Fitting a nanobody to a DUF7718 protein

The binder covers a stretch of strands and flanking loops on a DUF7718 domain-containing protein from Haloferacales, a surface that mixes small nonpolar side chains with charged residues and histidines.

Target: MSAPSLPTGYDVSKHVPAGRRDCLLTVGFDQHQQQIPRFLVQLHYRVAADPIEWTAIARMDHNETSALGHDVYYKGLHVDVARRSQPTVHLQLAHAPLPISRGAVIRGCANYLKREAEYFVDVFEEHRSPGRPPPWSDGGEPTPMFIRSRRVEEKT

Starting nanobody: EVQLLESGGGLVQAGDSLRLSCAASGRTFRINYMGWFRQAPGKEREFVAAINWNGGSTYYADSVKGRFTISRDNAKNTVYLQMNSLKPEDTAIYYCAAAVFPGSSGPGDEGGYDYWGQGTQVTVSS

The predicted pose of the binder on its target:
Amino acid sequence: MSAPSLPTGYDVSKHVPAGRRDCLLTVGFDQHQQQIPRFLVQLHYRVAADPIEWTAIARMDHNETSALGHDVYYKGLHVDVARRSQPTVHLQLAHAPLPISRGAVIRGCANYLKREAEYFVDVFEEHRSPGRPPPWSDGGEPTPMFIRSRRVEEKT
Amino acid sequence: EVQLLESGGGLVQAGDSLRLSCAASGRTFRINYMGWFRQAPGKEREFVAAINWNGGSTYYADSVKGRFTISRDNAKNTVYLQMNSLKPEDTAIYYCAAAVFPGSSGPGDEGGYDYWGQGTQVTVSS
């Protein structure tokens, strides 16, 4: 397939550019009233070109509707990371509480996976140990969403 | 890639037992857990049972607890669903699914599963 399959079972699902020709993001989320009770953001990597094959190599998700689900506002923000020939690993990126909305967390997850796509590809190809993942906050302060959101409200 | 092949479906009478099998092939080392979902005519697909590949922890929908048992044979990359005390409402196409991430969504959310079988029909007559 020329693109990875979109996740099923979500109200909204879409492809998002990942900043590399061999990567693509998928995003799925439910939107019910003013709530986003679950979301899924995945980085896909093109593991073969002829025929084209895609595999998910990083996943960030949230589910507050299931007793077995990971609620990021209770358990913190995690990323699941695949490796070509070893089991996946579960890495913590941020502790609760998360002082941002669920919509902003989805964009944050997409931006993080896009920003760090090279790390995730290197870990998948086993060129790098998963060890310490790149920080969720890129060494700076969390972006004040109210200020930046207001200034960019008239752009895309 | 992971490919899943279900078997063991069929027609049985209420009260009977049936065992479904799901054999996984391909990149099976990537599997974190496997599960069963079912879809009755005119209904949405629903969770039935799941098992963690390495830890053996099992999960069941309330409607099947005590009647169904999920188990695995890691040497054969196969998961089984033992269905006892079958009822007409258990009639459905049963799908095997595999997840390659441990996932925050949990084993009951079909969105967390990456590979799916084609399904096997189970019909329970009164």

Numbering is sequential along each chain, not by an antibody scheme. The binder's CDR3 loop makes most of the contacts, helped by CDR1 and CDR2. Each design applies swaps to the best binder so far, the incumbent. Nothing is measured in a lab: structures and outcomes alike are computed predictions.

Q: The first design is S105G+D109N+G112I+Y115G. Binder S105 hydrogen-bonds to target D61 and N63, D109 salt-bridges target R38 and bonds to N63, the G112 backbone bonds to target R59, and Y115 grazes target T55. Which way does predicted binding move?

A: Upward, and this becomes the incumbent. G105 and I112 keep the backbone bonds, N109 hydrogen-bonds to target R38, and G115 makes no lasting contact. The swaps arrive together, so this design alone cannot assign the credit.

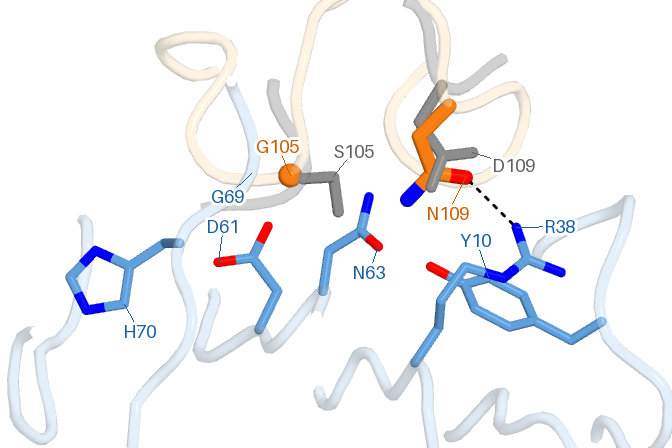
S105G and D109N near target R38, D61 and N63, with old side chains gray, new ones orange and target residues blue. These views use one predicted model apiece and draw its polar contacts as dashes; some don't hold up in repeat predictions, and the text doesn't count them.

Q: Binder P107 rests against target L68, while G111 skims target P7, T8, Y10 and L40. Is the predicted effect of P107I+G111L on affinity enhancing, neutral or detrimental?

A: Strongly detrimental, so the incumbent stays. The binder can no longer be placed reliably. Proline restricts a backbone and glycine permits unusual turns, so replacing them may disturb the shape of CDR3.

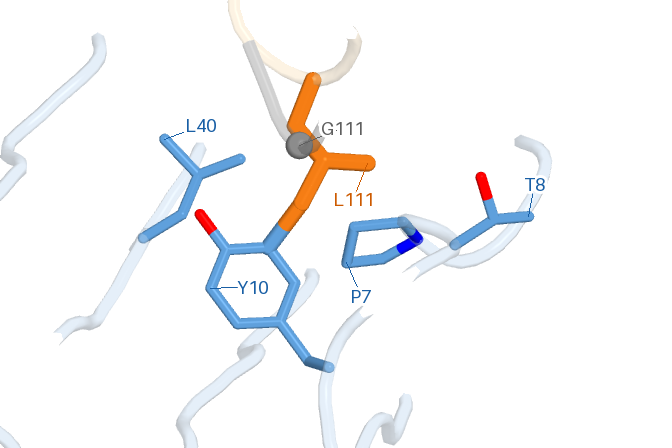
G111L beside target P7, T8, Y10 and L40.

Q: Binder Y59 lies against target L68, and G105 holds target D61 and N63 through its backbone. Does Y59F+G105S strengthen or weaken the modelled complex?

A: It strengthens it, and both swaps carry forward. F59 still meets target L68, and the restored serine adds a side-chain bond to target D61. Nearby, binder S104 trades a bond to target D80 for one to H78, while in CDR1, N32 gains a bond to target T88 and R27 loses its salt bridge to target E53. The serine hydroxyl may help, but neither swap is tested alone.

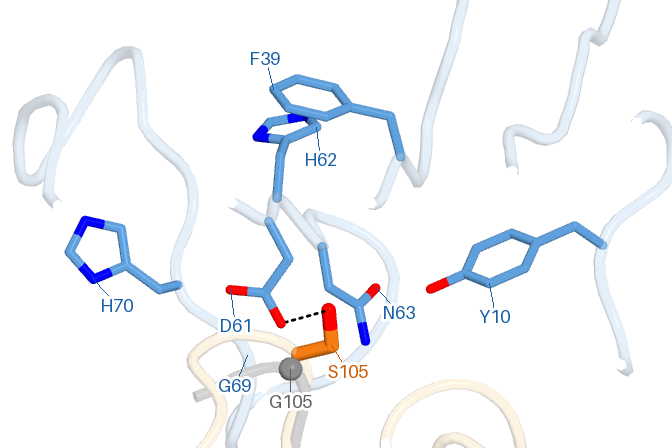
G105S among target D61, H62, N63 and H70.

Q: Binder N109 hydrogen-bonds to target Y10 and R38. After N109D, is the binder expected to attach better than before?

A: No, far less well, and N109 stays. The aspartate forms a salt bridge with target R38 and a bond to N63, but loses Y10. An amide can donate hydrogen bonds and sheds water more easily than a carboxylate, which may matter more here than pairing charges.

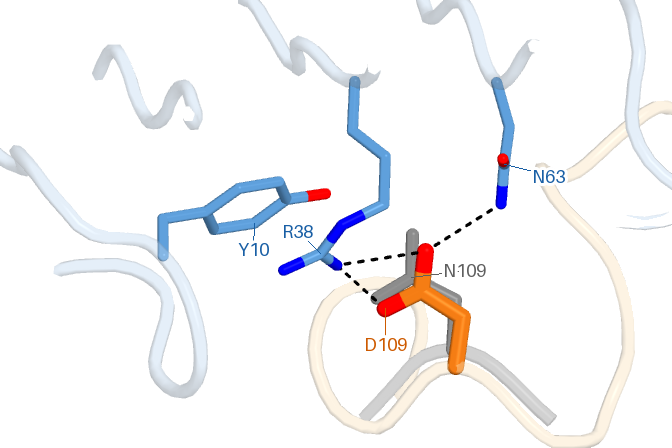
N109D with target Y10, R38 and N63.

Q: Binder S105 bonds to target D61 and N63 by its backbone, and to D61 by its hydroxyl. In which direction is S105Y predicted to shift affinity?

A: Sharply downward, and the swap is dropped. No dependable bound arrangement emerges. Both serine and glycine fit here, which suggests that an aromatic ring is too large.

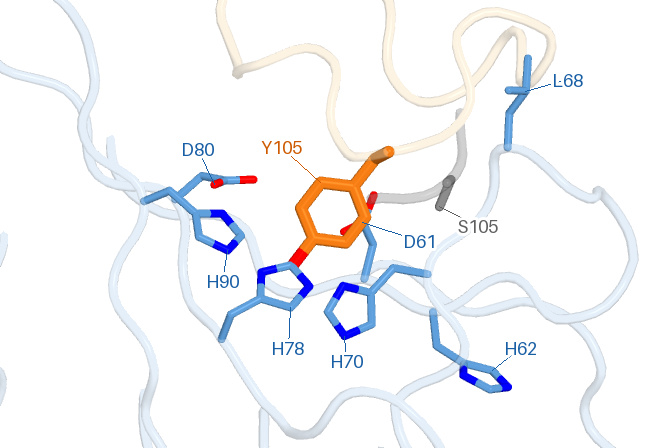
S105Y laid onto the earlier design's pose, near target D61, H70, H78 and D80.

Q: Binder P102 touches target D80, S104 bonds to target D61, H70 and H78, N109 to target Y10 and R38, and the I112 backbone to target R59. Where does predicted binding go with P102Q+S104T+N109D+I112Q?

A: Downward, leaving the incumbent in place. Q102 reaches target H90, T104 loses target H78, D109 pairs with target R38 but loses Y10, and Q112 adds a bond to target D61. N109D is a plausible cause, since it does harm alone, but the other effects cannot be separated.

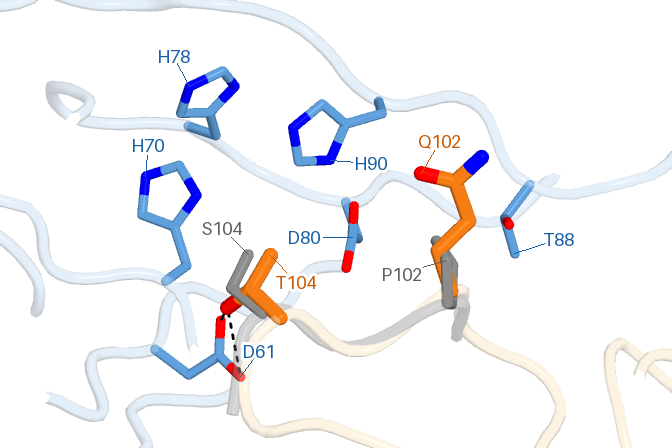
S104T and P102Q near target D61, H70, H78, D80 and H90.

Q: Binder R30 bonds to target T55 and A56, F59 contacts target L68, G111 brushes the area around target Y10, and D114 salt-bridges target R59. How would you classify the computed effect of R30N+F59L+G111V+D114Y on affinity?

A: Highly detrimental, and none is kept. With no trustworthy model of the complex, the cause is open. Removing the charge opposite target R59 and crowding binder position 111 are both candidates.

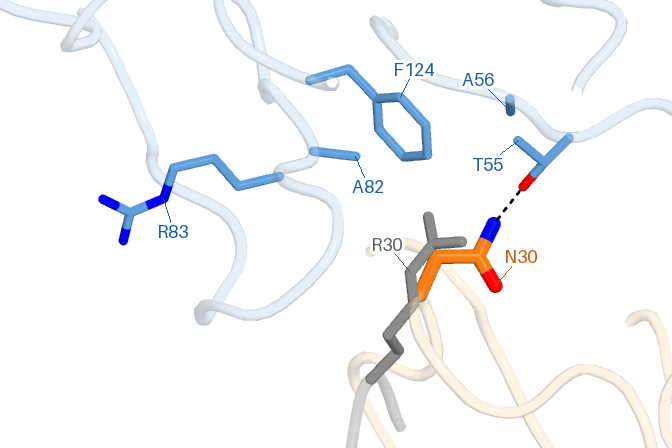
R30N near target T55, A56, A82 and R83.

Q: Binder R30 hydrogen-bonds to target T55 and the backbone of A56. Is R30Y alone predicted to strengthen or weaken the complex?

A: To weaken it, so arginine remains. The tyrosine lies against target R84 and S85 and bonds to the backbone from R83 to S85. These new contacts do not readily explain the decline.

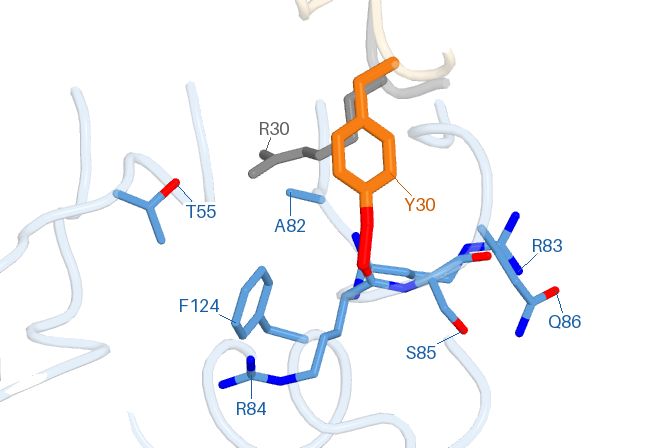
R30Y with target T55, R83, R84 and S85.

Q: Binder P102 sits against target D80, and S104 bonds to target D61, H70 and H78. Could you say whether the binder is modelled to attach better after P102Q+S104N?

A: Yes, it is, and this becomes the incumbent. Q102 contacts target H90 and bonds to D80 through its backbone. N104 keeps the backbone bonds and adds a side-chain bond to target H70, while the binder's V100 backbone gains one to target T88. Replacing proline frees a backbone NH and may let the loop settle differently, though either swap could be responsible.

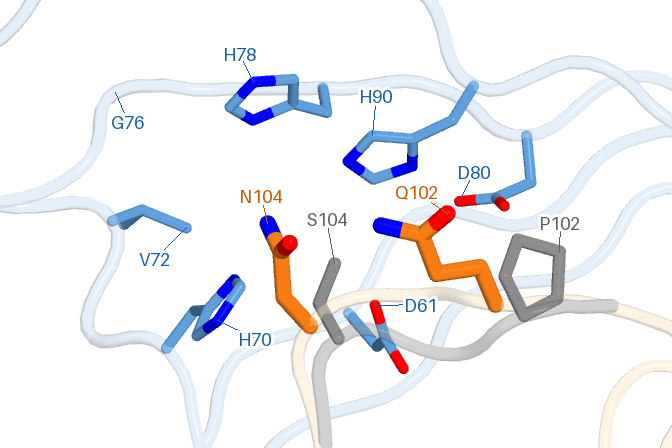
S104N and P102Q beside target D61, H70, D80 and H90.

Q: Binder F59 leans on target L68, and G106 only just reaches target L68 and G69. What shift in affinity would you predict for F59Y+G106W?

A: Affinity likely drops steeply, and the incumbent holds. The binder finds no convincing position. Earlier designs dock with Y59, so suspicion falls on tryptophan replacing glycine in the loop.

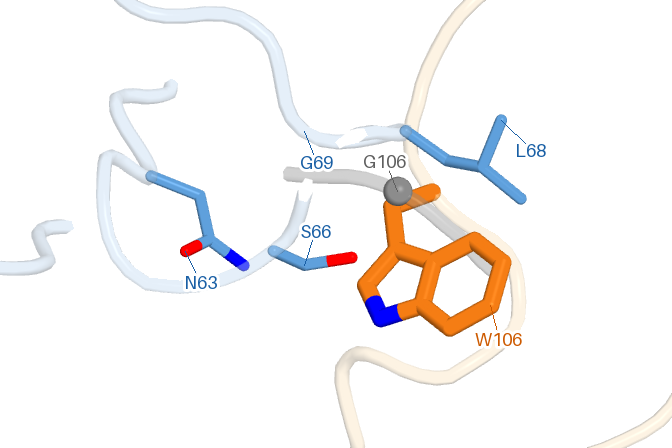
G106W near target N63, S66, L68 and G69.

Q: Binder F101 nestles among target A56, I57, R59, D80, V81, A82 and T88, while G111 lightly touches the patch around target Y10. Which way does computed binding move with F101V+G111A?

A: Far downward, with no credible docking, and both swaps are discarded. Valine probably cannot fill the space that the ring occupies. However, every replacement of G111 so far accompanies a large loss, so alanine may contribute too.

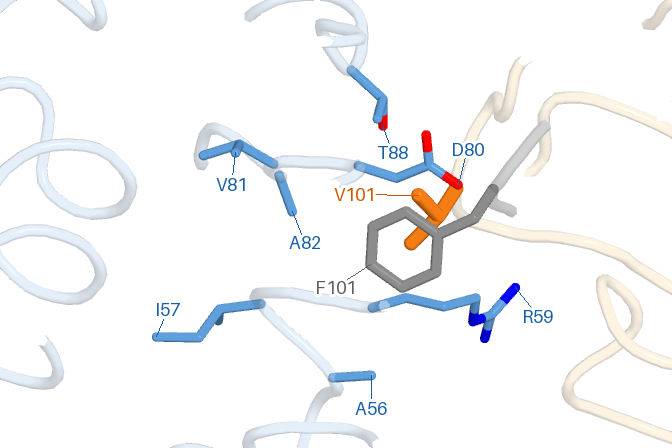
F101V among target A56, I57, R59, D80, V81, A82 and T88.

Q: Binder N104 lies against target D61 and H70 and hydrogen-bonds to both. Is N104M predicted to be enhancing, neutral or detrimental for affinity?

A: Enhancing, and it carries forward. Methionine keeps the backbone bonds and extends the packing to target V72, K75, H78 and H90. Binder R30 also settles against target R84 and T88. A long, flexible, nonpolar side chain seems to gain more from filling this histidine-lined site than it loses by giving up the amide's hydrogen bond.

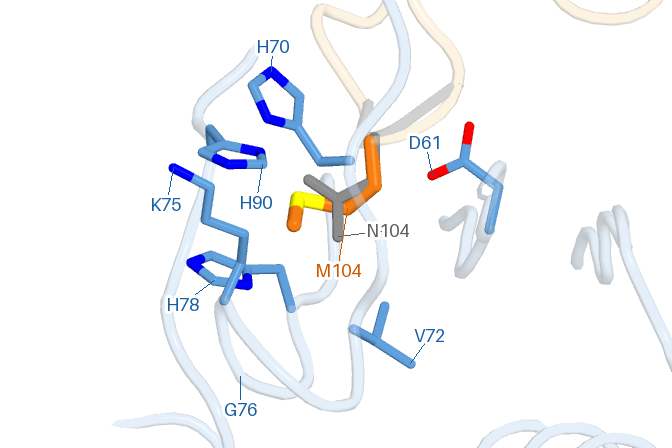
N104M with target H70, V72, K75, H78 and H90.

Q: Binder F59 touches target L68, and D114 forms a salt bridge with target R59. Does F59Y+D114N make the predicted complex stronger or weaker?

A: Much weaker, so the incumbent is unchanged. There is no reliable structure to inspect. Asparagine has roughly the shape of aspartate without the charge, which points to the salt bridge, although F59Y may share the blame.

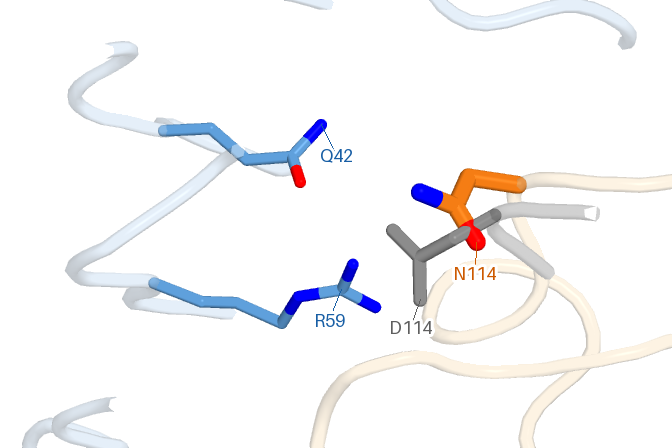
D114N beside target Q42 and R59.

Q: Binder R30 now bonds to the target backbone at R83 and R84, S105 bonds to target D61 and N63, G108 grazes target L68, and E110 bonds to target T8. After R30H+S105G+G108R+E110D, should we expect better attachment?

A: No, predicted attachment is far poorer, and the design is set aside. Its placement is too uncertain to reveal why. G105 appears in an earlier incumbent, so a bulky residue at 108 or shorter reach at 30 and 110 seems the likelier trouble.

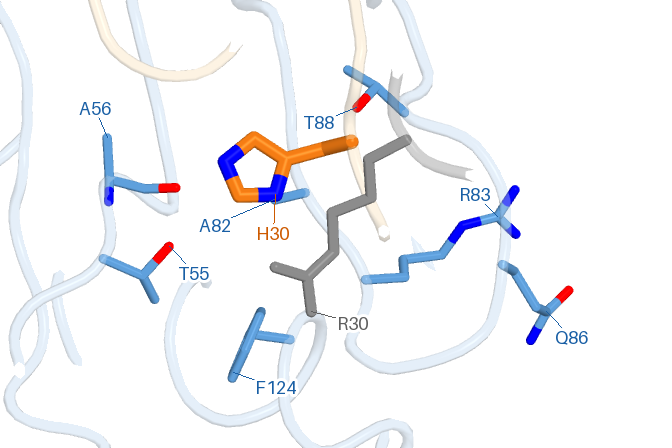
R30H near target T55, R83, Q86 and T88.

Q: The backbones of binder V100 and I112 bond to target T88 and R59 respectively, G106 skims target L68 and G69, and N109 bonds to target Y10 and R38. In which direction do you predict V100N+G106M+N109L+I112E shifts affinity?

A: Affinity likely falls a long way, and the incumbent stands. No clear binding mode results. Leucine cannot make the side-chain bonds of N109, and methionine may strain the loop at 106, but no single swap is isolated.

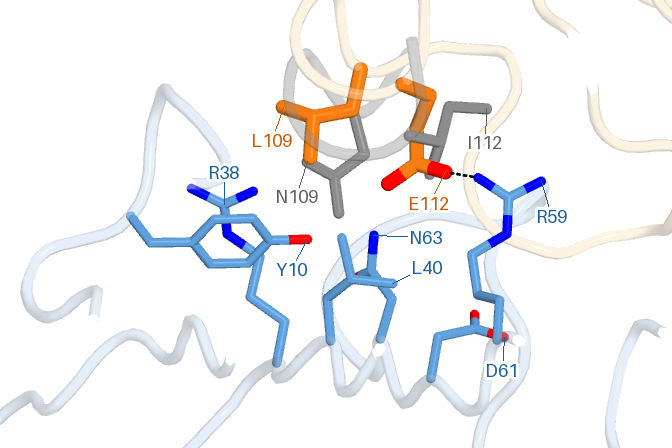
N109L and I112E near target Y10, R38, R59 and D61.

The best design overall is the one produced by N104M. It differs from the start by Y59F+P102Q+S104M+D109N+G112I+Y115G, has a confidently modelled interface, and is predicted to bind far better.

Final nanobody: EVQLLESGGGLVQAGDSLRLSCAASGRTFRINYMGWFRQAPGKEREFVAAINWNGGSTFYADSVKGRFTISRDNAKNTVYLQMNSLKPEDTAIYYCAAAVFQGMSGPGNEGIYDGWGQGTQVTVSS

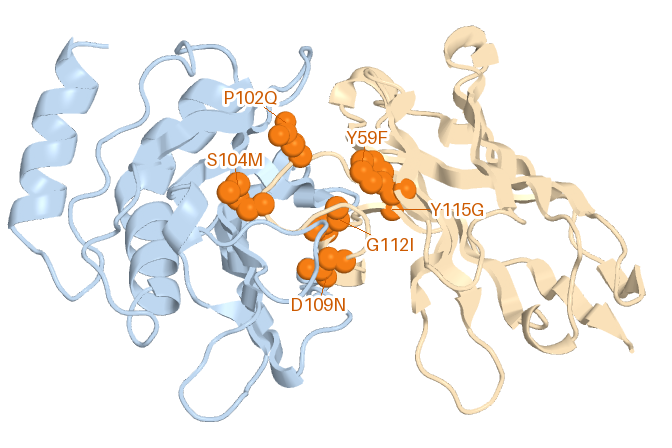
The whole final complex, with the target pale blue, the binder pale orange and side chains that differ from the start as orange spheres.

The predictions favor a CDR3 whose backbone bonds to target R59, D61, N63, H70, D80 and T88. Single swaps give the clearest side-chain preferences: a long nonpolar methionine at binder 104 among the target's histidines, a small residue such as serine at 105, and a neutral amide at 109 facing target Y10 and R38. In CDR1, arginine is favored over tyrosine at 30.

Combined swaps suggest, less firmly, keeping the binder's aromatic F101 on the target's strands, the negative D114 opposite target R59, Q102 beside target H90, and F59 and P107 against target L68. The predictions argue against aspartate at binder 109, despite its salt bridge, and against a large ring at 105. Binder glycines 106, 108 and 111 also seem best left alone: they hardly contact the target, yet every design replacing one, always alongside other swaps, is predicted to bind far worse.